# Tuning a minibinder against a Gordonia dehydratase

A tyrosine sits on a helix of our target, a MaoC family dehydratase from Gordonia, with a proline-rich loop of the starting 93-residue minibinder draped across it. Nearby lie arginines, a nonpolar patch and a strand. Every structure and binding effect here is computed, not measured.

Target sequence: MSEQTDVVWTAEEIIDTERVRRYGVVAGDSNAIHTDPEAARAAGLPAPVAHGMLTAGIVLGHATRWATENGFVLAGYDTRFVAPVYVTPGDPARLQLSAKRSRPDRLDISVAVVTEEGTKAVLRPMRVQIAPLDAQ

Starting binder: SKELLKFLQKALGGKIWIVAQRSVDPKGKKKKPPPPPVDPDADNPVIVLDVEGMSDDLEKQLKDAVKKAVKEKKPVAIGVDLDKQKLTVKPLN

This is the structural model for those sequences.
Amino acid sequence: MSEQTDVVWTAEEIIDTERVRRYGVVAGDSNAIHTDPEAARAAGLPAPVAHGMLTAGIVLGHATRWATENGFVLAGYDTRFVAPVYVTPGDPARLQLSAKRSRPDRLDISVAVVTEEGTKAVLRPMRVQIAPLDAQ
Amino acid sequence: SKELLKFLQKALGGKIWIVAQRSVDPKGKKKKPPPPPVDPDADNPVIVLDVEGMSDDLEKQLKDAVKKAVKEKKPVAIGVDLDKQKLTVKPLN
């Protein structure tokens, strides 16, 4: 029987245009569709779109912190993006993250963006493999 | 391998990101390395290591790259291509 307590952490994150721009510099992908509303509109998007792997990095950063604090290491992950995260100047995106320990060796991490209509999944829950850090 | 993980956790702080990735998905359709899953605003590193996929030589290379990044106090993204057993280091800003 699954209990409410198998959620091991939750987090909220704000993604503003500057965080997206900094990811673009770090990753070498500063395509204007990610930061400039006019470039996004010209590309057929309703607004600038955050890089999907920025979102994955935010998730994995939280997962790494939890793992370190609890005697684990992340041994693998997968990502499947299911919805864009739109970010315009002055209108940052708010993400809600929730991690469940679905198996002794796995976290399943849900990621949703908060919209006026409620929350919308951004990824299929990320499956993150964990391994004990101790000699096992 | 478990010693490697303990070393990394003791050595790493700040904005150093290490991701071990397969360079070929099971369908063999990748064109280029995937972008790094990093958060430029995070205070802690991202560490994902599939230790069963790492050769001893690659493990030595990873340790050396981490020691250098720590000594130089420079944030880096360290990519590990498990299929090619190749390490890449990309400076971060």

Each trial makes one or more swaps in the current lead, the best design so far, and is compared with it. Swaps always name binder residues.

## The long loop and the chain ends

Trial 1 makes p.Leu5Ala + p.Asp39Phe. Leu5, in the binder's first helix, rests on target Val73, while the loop residue Asp39 forms a salt bridge with target Arg19 and touches Ile58. The variant is predicted to bind the target far worse. No reliable complex emerges. Losing a charge pair and trimming a nonpolar contact could each contribute.

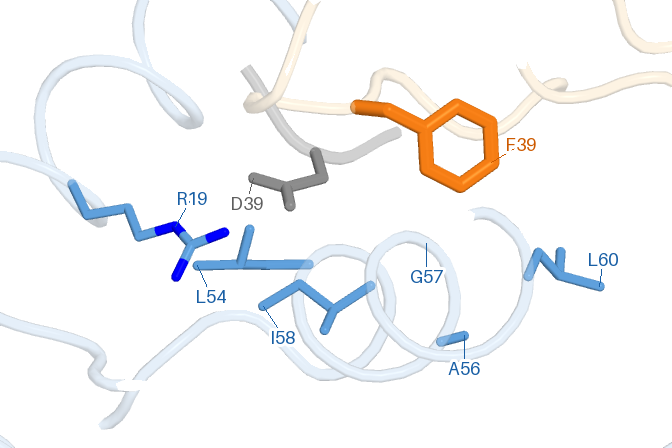
The p.Asp39Phe swap near target Arg19 and Ile58, with the old side chain gray, the new one orange and target residues blue. Here and below, any dashes link polar atoms that lie close in one sampled model; the discussion ignores those that don't recur across predictions.

Trial 2 makes p.Leu92Val in the binder's tail, where leucine leans on target Val26. This leaves a weaker binder in the prediction. Valine still reaches Val26, so the contacts do not explain the drop.

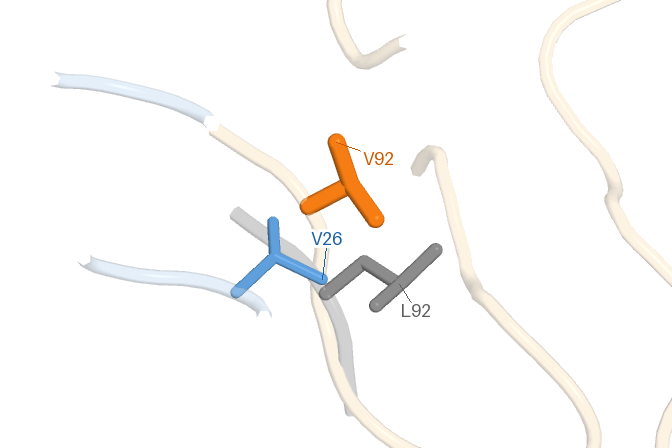
The p.Leu92Val swap beside target Val26.

Trial 3 makes p.Val38Thr + p.Leu49Ala, both in loops. Val38 lies against target Tyr23, and Leu49 shares a backbone hydrogen bond with target Leu74. Together the swaps lower predicted affinity sharply. Both contacts survive, and Thr38 adds a backbone bond to target Met53. However, binder Pro36 leaves target Ala27 as Pro40 meets target Val26, suggesting that the loop settles less favorably.

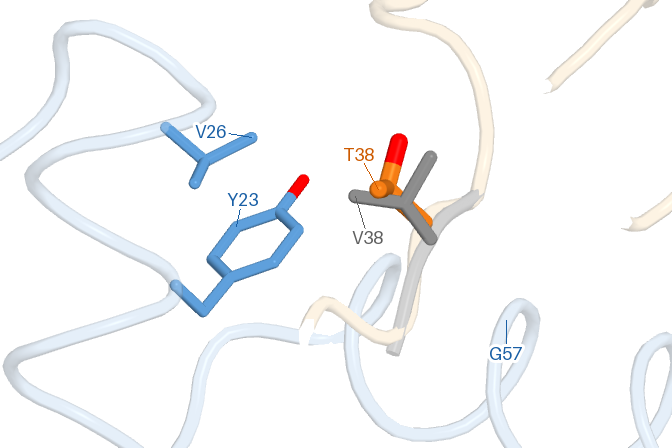
The p.Val38Thr swap near target Tyr23, Val26 and Gly57.

## The second strand and the fold behind it

Trial 4 makes p.Val48Tyr + p.Asp50Val. Val48, on the binder's second strand, nestles among target Leu60, Leu74, Gly76 and Tyr77, while Asp50 just brushes target Ala75. Predicted binding is weakened relative to the current lead. Val50 settles on Ala75, but Tyr48 loses both leucines, and the backbone bond from binder Leu49 to target Leu74 disappears. The ring may be too bulky, though either swap could be responsible.

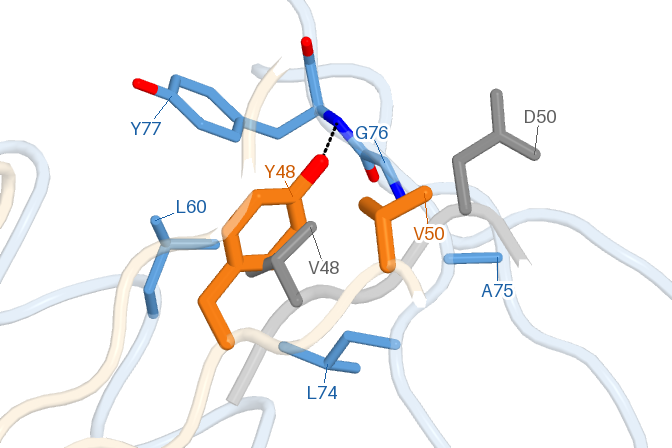
The p.Val48Tyr + p.Asp50Val swaps near target Leu60 and Leu74 through Tyr77.

Trial 5 makes p.Ala20Ser on the binder's first strand, where alanine has no lasting contact with the target. The variant is predicted to bind better and becomes the current lead. Serine makes no lasting contact either, so any benefit is presumably indirect, perhaps through the binder's own fold.

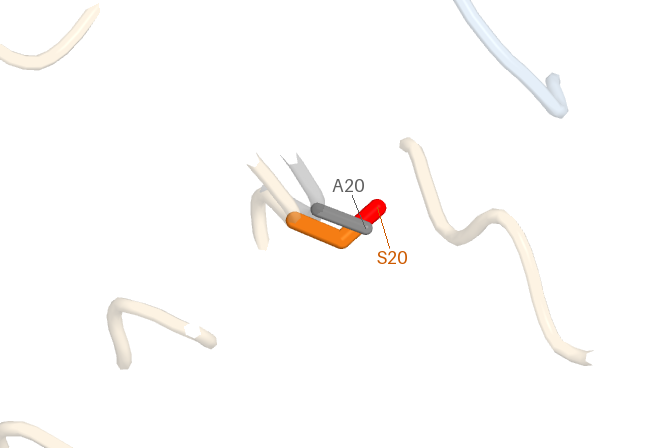
The p.Ala20Ser swap, with no target residue close enough to draw.

## Around the central contacts

Trial 6 makes p.Gln9Lys + p.Pro40Asn + p.Leu49Phe + p.Val51Thr. On the target, Gln9 touches Leu133, Pro40 sits against Arg22 and Tyr23, Leu49 bonds to the Leu74 backbone, and Val51 grazes Gln136. The set leaves a much weaker binder by prediction. Lys9 now meets target Thr68 and Asn40 meets target Val26, while the other two positions keep their contacts. Losing proline's rigid ring beside Tyr23 is one plausible cause among several.

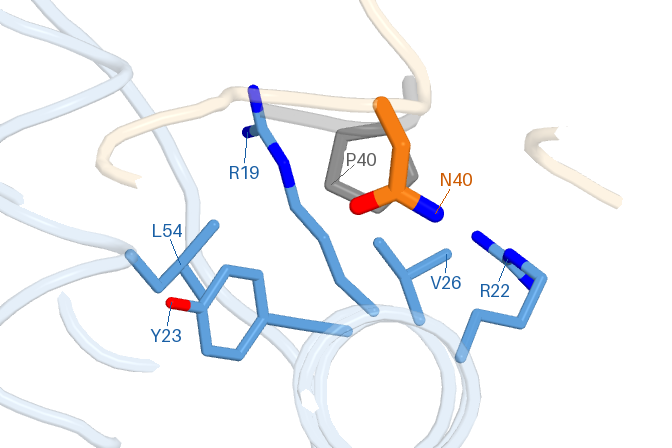
The p.Pro40Asn swap near target Arg22, Tyr23 and Val26.

Trial 7 makes p.Pro35Gln at a loop position that rests on target Met53. The swap keeps predicted affinity about the same and is not retained. Glutamine preserves that contact and adds a hydrogen bond to target Asp29. Such a bond may do little more than replace one to water.

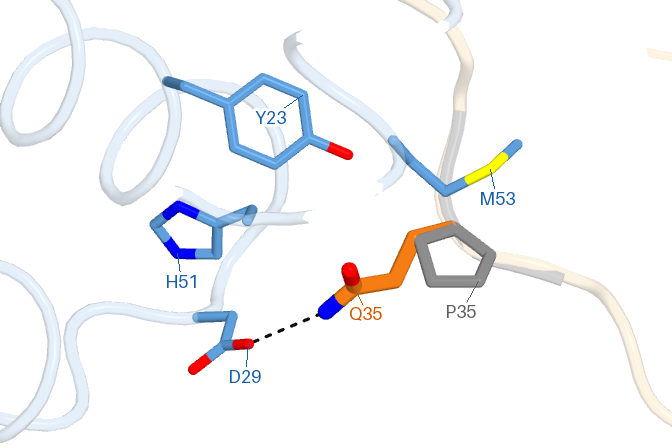
The p.Pro35Gln swap near target Asp29 and Met53.

Trial 8 makes p.Asp50Ala, changing the loop aspartate that skims target Ala75. The computed verdict is weakened binding. Alanine skims the same residue, so the contacts offer no explanation. Aspartate might help shape the binder's own loop.

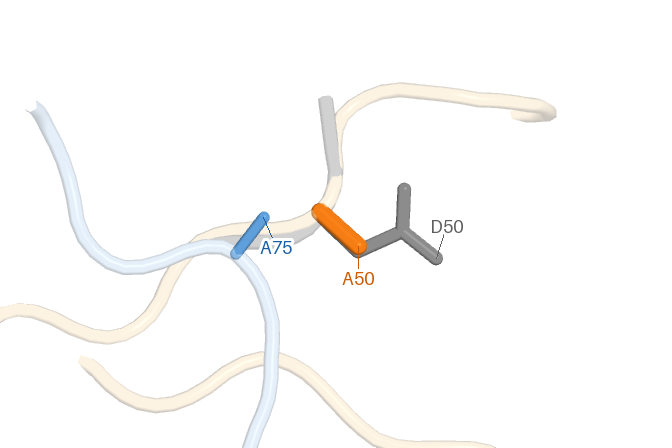
The p.Asp50Ala swap beside target Ala75.

Trial 9 makes p.Pro35Lys + p.Asn44Glu. Pro35 touches target Met53, and the loop residue Asn44 hydrogen-bonds to target Arg65 and the Gly61 backbone. The variant is expected to bind about as well, so the current lead stays. Lys35 still covers Met53, and Glu44 forms a salt bridge with Arg65. That gain may be offset by losing the Gly61 bond and binder Val38's contact with target Tyr23.

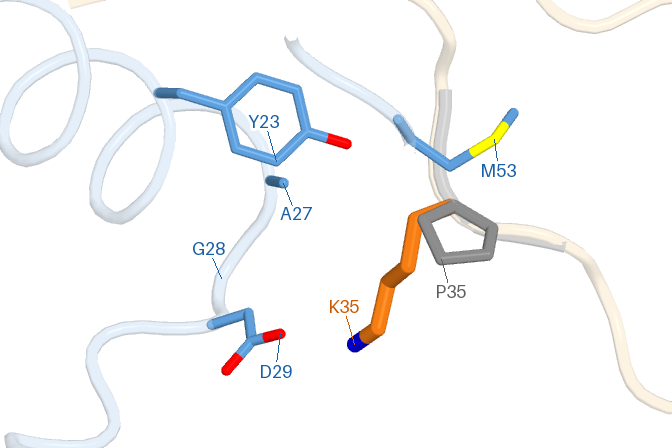
The p.Pro35Lys swap near target Ala27, Asp29 and Met53.

## The strand facing target Leu60

Trial 10 makes p.Val46Phe on the second strand, where valine presses against target Leu60. It leaves a far weaker binder in the model. The ring spreads over target Leu60, Gly61 and Thr64, but binder Asn44 loses its bond to Gly61 and binder Ile47 stops packing against Thr64. The larger side chain probably props the strand away from the target helix.

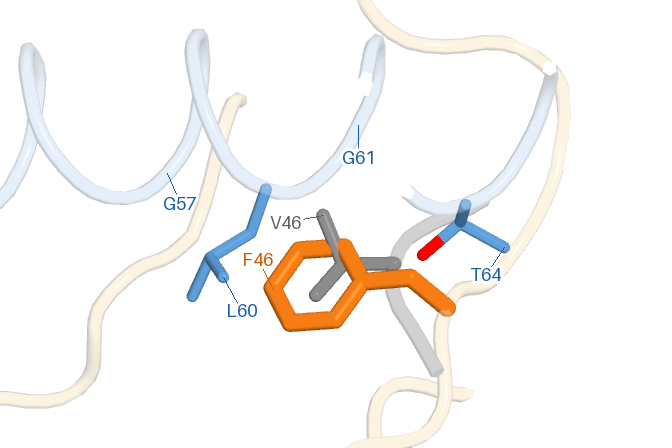
The p.Val46Phe swap against target Leu60, Gly61 and Thr64.

Trial 11 makes p.Val48Phe alone, replacing the valine among target Leu60, Leu74, Gly76 and Tyr77. This lowers predicted affinity greatly. Phenylalanine finds no stable contact, binder Ile47 loses its hydrogen bond to target Thr64, and binder Leu5 leaves target Val73. As with tyrosine, the space seems too tight for an aromatic ring.

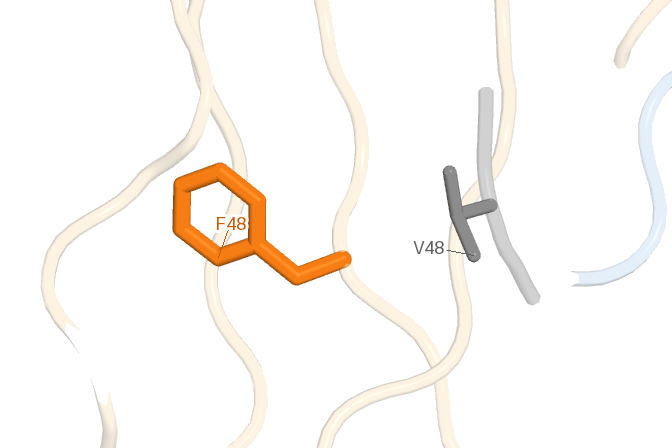
The p.Val48Phe swap, with the old binder laid onto the new pose and no target residue close enough to draw.

## The loop near the target's arginines

Trial 12 makes p.Pro40Lys + p.Leu49Asn. Pro40 lies against target Arg22 and Tyr23, and Leu49 pairs with the backbone of target Leu74. Predicted binding is greatly weakened relative to the current lead. The model finds no dependable arrangement. Lysine could be repelled by Arg22, although the accompanying swap prevents a firm assignment.

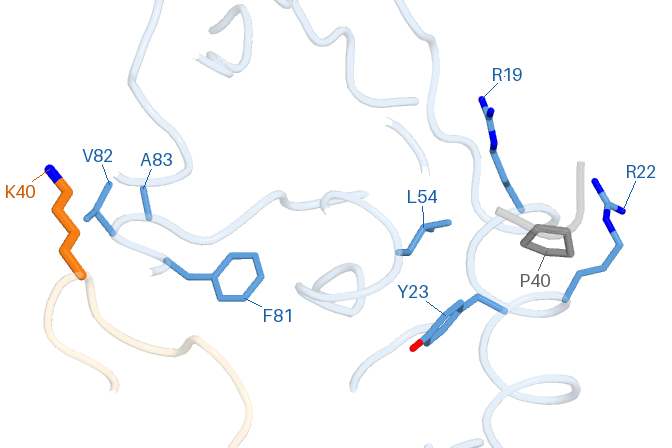
The p.Pro40Lys swap, laid onto the earlier design's pose near target Arg19, Arg22 and Tyr23.

Trial 13 makes p.Asp39Lys + p.Leu92Ala. Asp39 pairs with target Arg19 and touches Ile58, though it also sits near the like-charged target Glu13. Leu92 touches target Val26. The variant is predicted to bind far worse, again without a trustworthy pose. Turning the Arg19 salt bridge into a repulsion is the likeliest cause, but neither swap is tested alone.

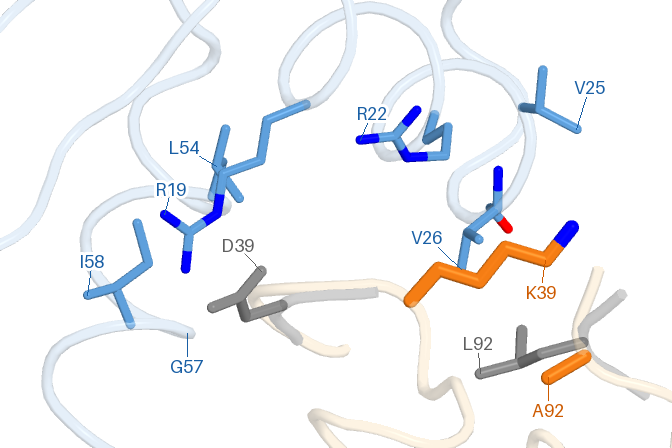
The p.Asp39Lys + p.Leu92Ala swaps, laid onto the earlier design's pose near target Arg19, Val26 and Ile58.

Trial 14 makes p.Ala42Gly + p.Glu59Lys, in the loop and second helix, where neither residue holds a steady target contact. The pair leaves a stronger binder by prediction and is carried forward. Gly42 only grazes target Arg19, and Lys59 stays clear. The first helix gains contacts: Lys2 forms a salt bridge with target Asp134, Lys6 reaches target Leu133, and Gln9 moves from Leu133 to target Thr68. Binder Asn44 loses its bond to target Gly61. Added loop flexibility or altered charge may let the binder seat better.

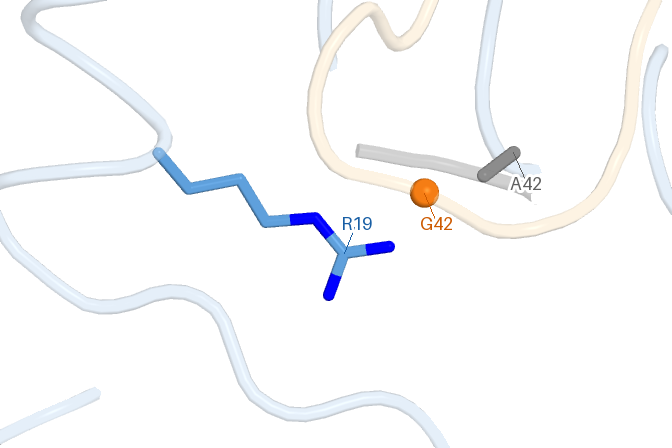
The p.Ala42Gly swap near target Arg19.

## The nonpolar patch and the periphery

Trial 15 makes p.Val48Ala, where valine now touches target Leu60, Leu74 and Gly76. The swap lowers predicted affinity. Alanine contacts only target Tyr77, and the binder's first helix loses contacts, including Lys2's salt bridge. With larger and smaller replacements both faring worse, valine appears well sized for this hollow.

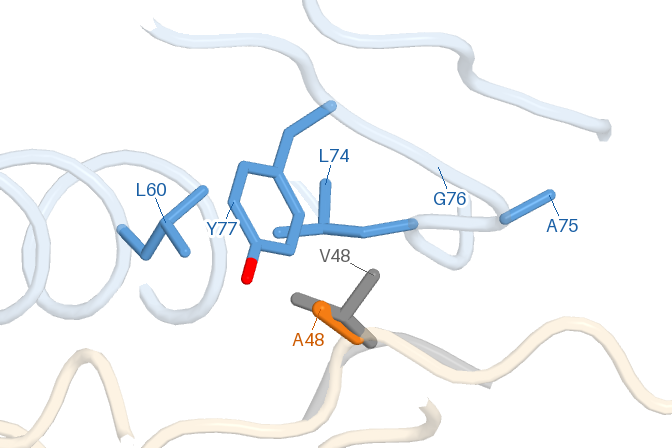
The p.Val48Ala swap near target Leu60, Leu74, Gly76 and Tyr77.

Trial 16 makes p.Leu12Ser + p.Pro26Lys + p.Pro35Gln + p.Glu52Lys. Leu12, in the first helix, brushes target Thr64 and Thr68, and Pro35 rests on target Met53. The binder's loop residues Pro26 and Glu52 have no steady contacts. Predicted binding is improved, and this becomes the current lead. Gln35 again keeps Met53 and bonds to target Asp29, while the other new residues make no lasting contact. Binder Lys2 gains target Gln136, and binder Asn44 packs against target Arg65. Because p.Pro35Gln was neutral earlier, the benefit probably needs the other swaps, perhaps their added positive charge.

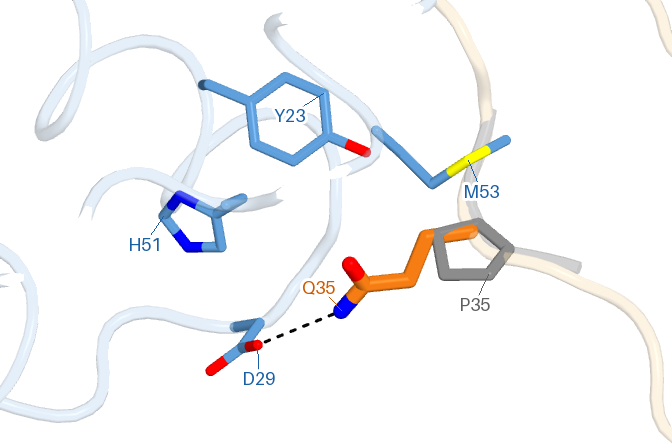
The p.Pro35Gln swap near target Tyr23, Asp29, His51 and Met53.

Trial 17 makes p.Leu92Lys, changing the tail leucine beside target Val26. The variant is predicted to bind about as well and is not kept. Lysine makes no steady contact, and binder Lys90 loses its bond to the Val26 backbone. These tail contacts seem dispensable here, leaving the earlier drop with valine unexplained.

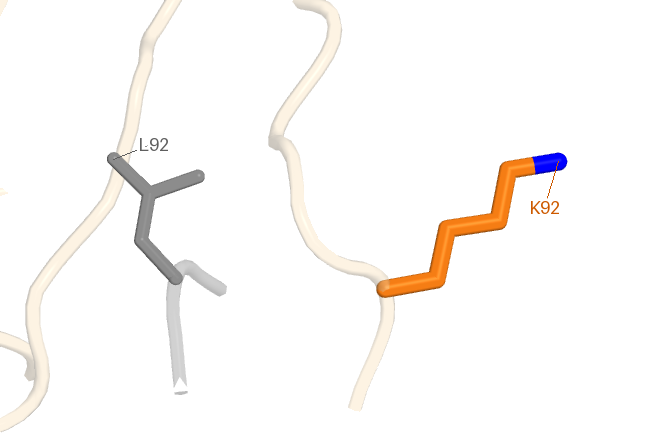
The p.Leu92Lys swap, with the old binder laid onto the new pose and no target residue close enough to draw.

Trial 18 makes p.Gly42Ser + p.Asn44Gln + p.Leu49Gln + p.Leu92Phe. On the target, Gly42 grazes Arg19, Asn44 touches Gly61 and Arg65, Leu49 bonds to the Leu74 backbone, and Leu92 meets Val26. The set leaves a much weaker binder in the prediction. Ser42 drifts from Arg19, while the other swapped positions keep their partners. Binder Lys2 loses target Leu133, Asp134 and Gln136, suggesting a shift that no single swap can be blamed for.

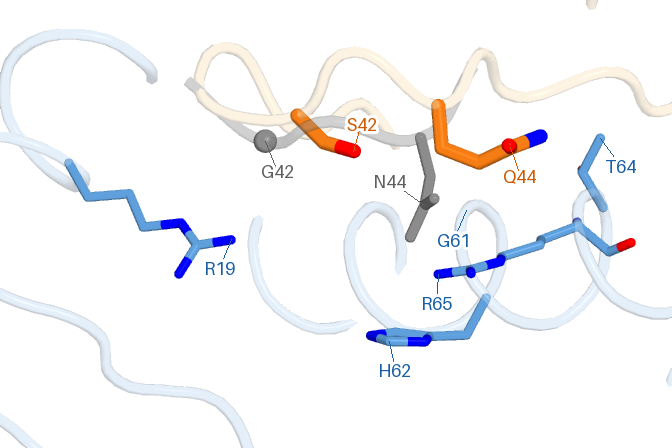
The p.Asn44Gln + p.Gly42Ser swaps near target Arg19, Gly61 and Arg65.

## The assembled interface

The best design comes from trial 16. It carries p.Leu12Ser + p.Ala20Ser + p.Pro26Lys + p.Pro35Gln + p.Ala42Gly + p.Glu52Lys + p.Glu59Lys and is predicted to bind far better than the start, with a confidently modelled interface.

Final binder: SKELLKFLQKASGGKIWIVSQRSVDKKGKKKKPPQPPVDPDGDNPVIVLDVKGMSDDLKKQLKDAVKKAVKEKKPVAIGVDLDKQKLTVKPLN

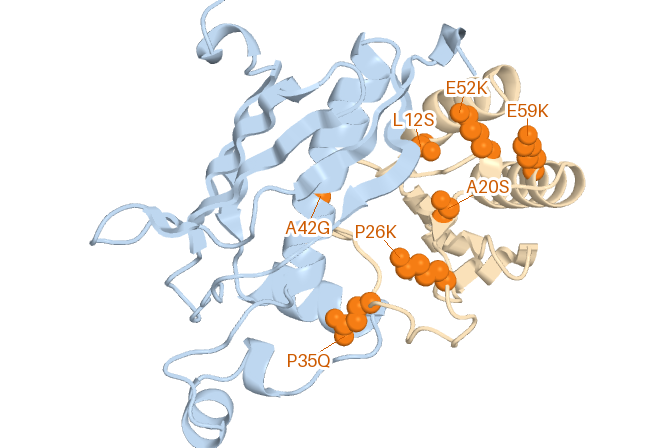
The final complex, with the target pale blue, the binder pale orange and side chains that differ from the start as orange spheres.

The predictions favor compact nonpolar side chains against target Leu60, specifically valines at binder positions 46 and 48. Aromatic rings fare badly at both, and alanine seems too small at 48. Neighboring backbone bonds, from binder Ile47 to target Thr64 and binder Leu49 to target Leu74, accompany this packing.

In the loop, the predictions favor keeping acidic Asp39 and Asp41 opposite target Arg19 and Arg22, with Val38 and Pro40 against target Tyr23. Lysine at 39 or 40 looks best avoided, as does replacing Leu49, though this evidence comes only from combined swaps and Asp41 is untested. Aspartate is preferred to alanine at 50, while position 35 tolerates long polar side chains and 92 accepts lysine.

The modelled gains come mostly with swaps outside the main contacts, sometimes alongside new contacts from the binder's first helix to the target's C-terminal end. Overall, the predictions favor preserving the snug center, avoiding added bulk there, and adjusting the binder around it.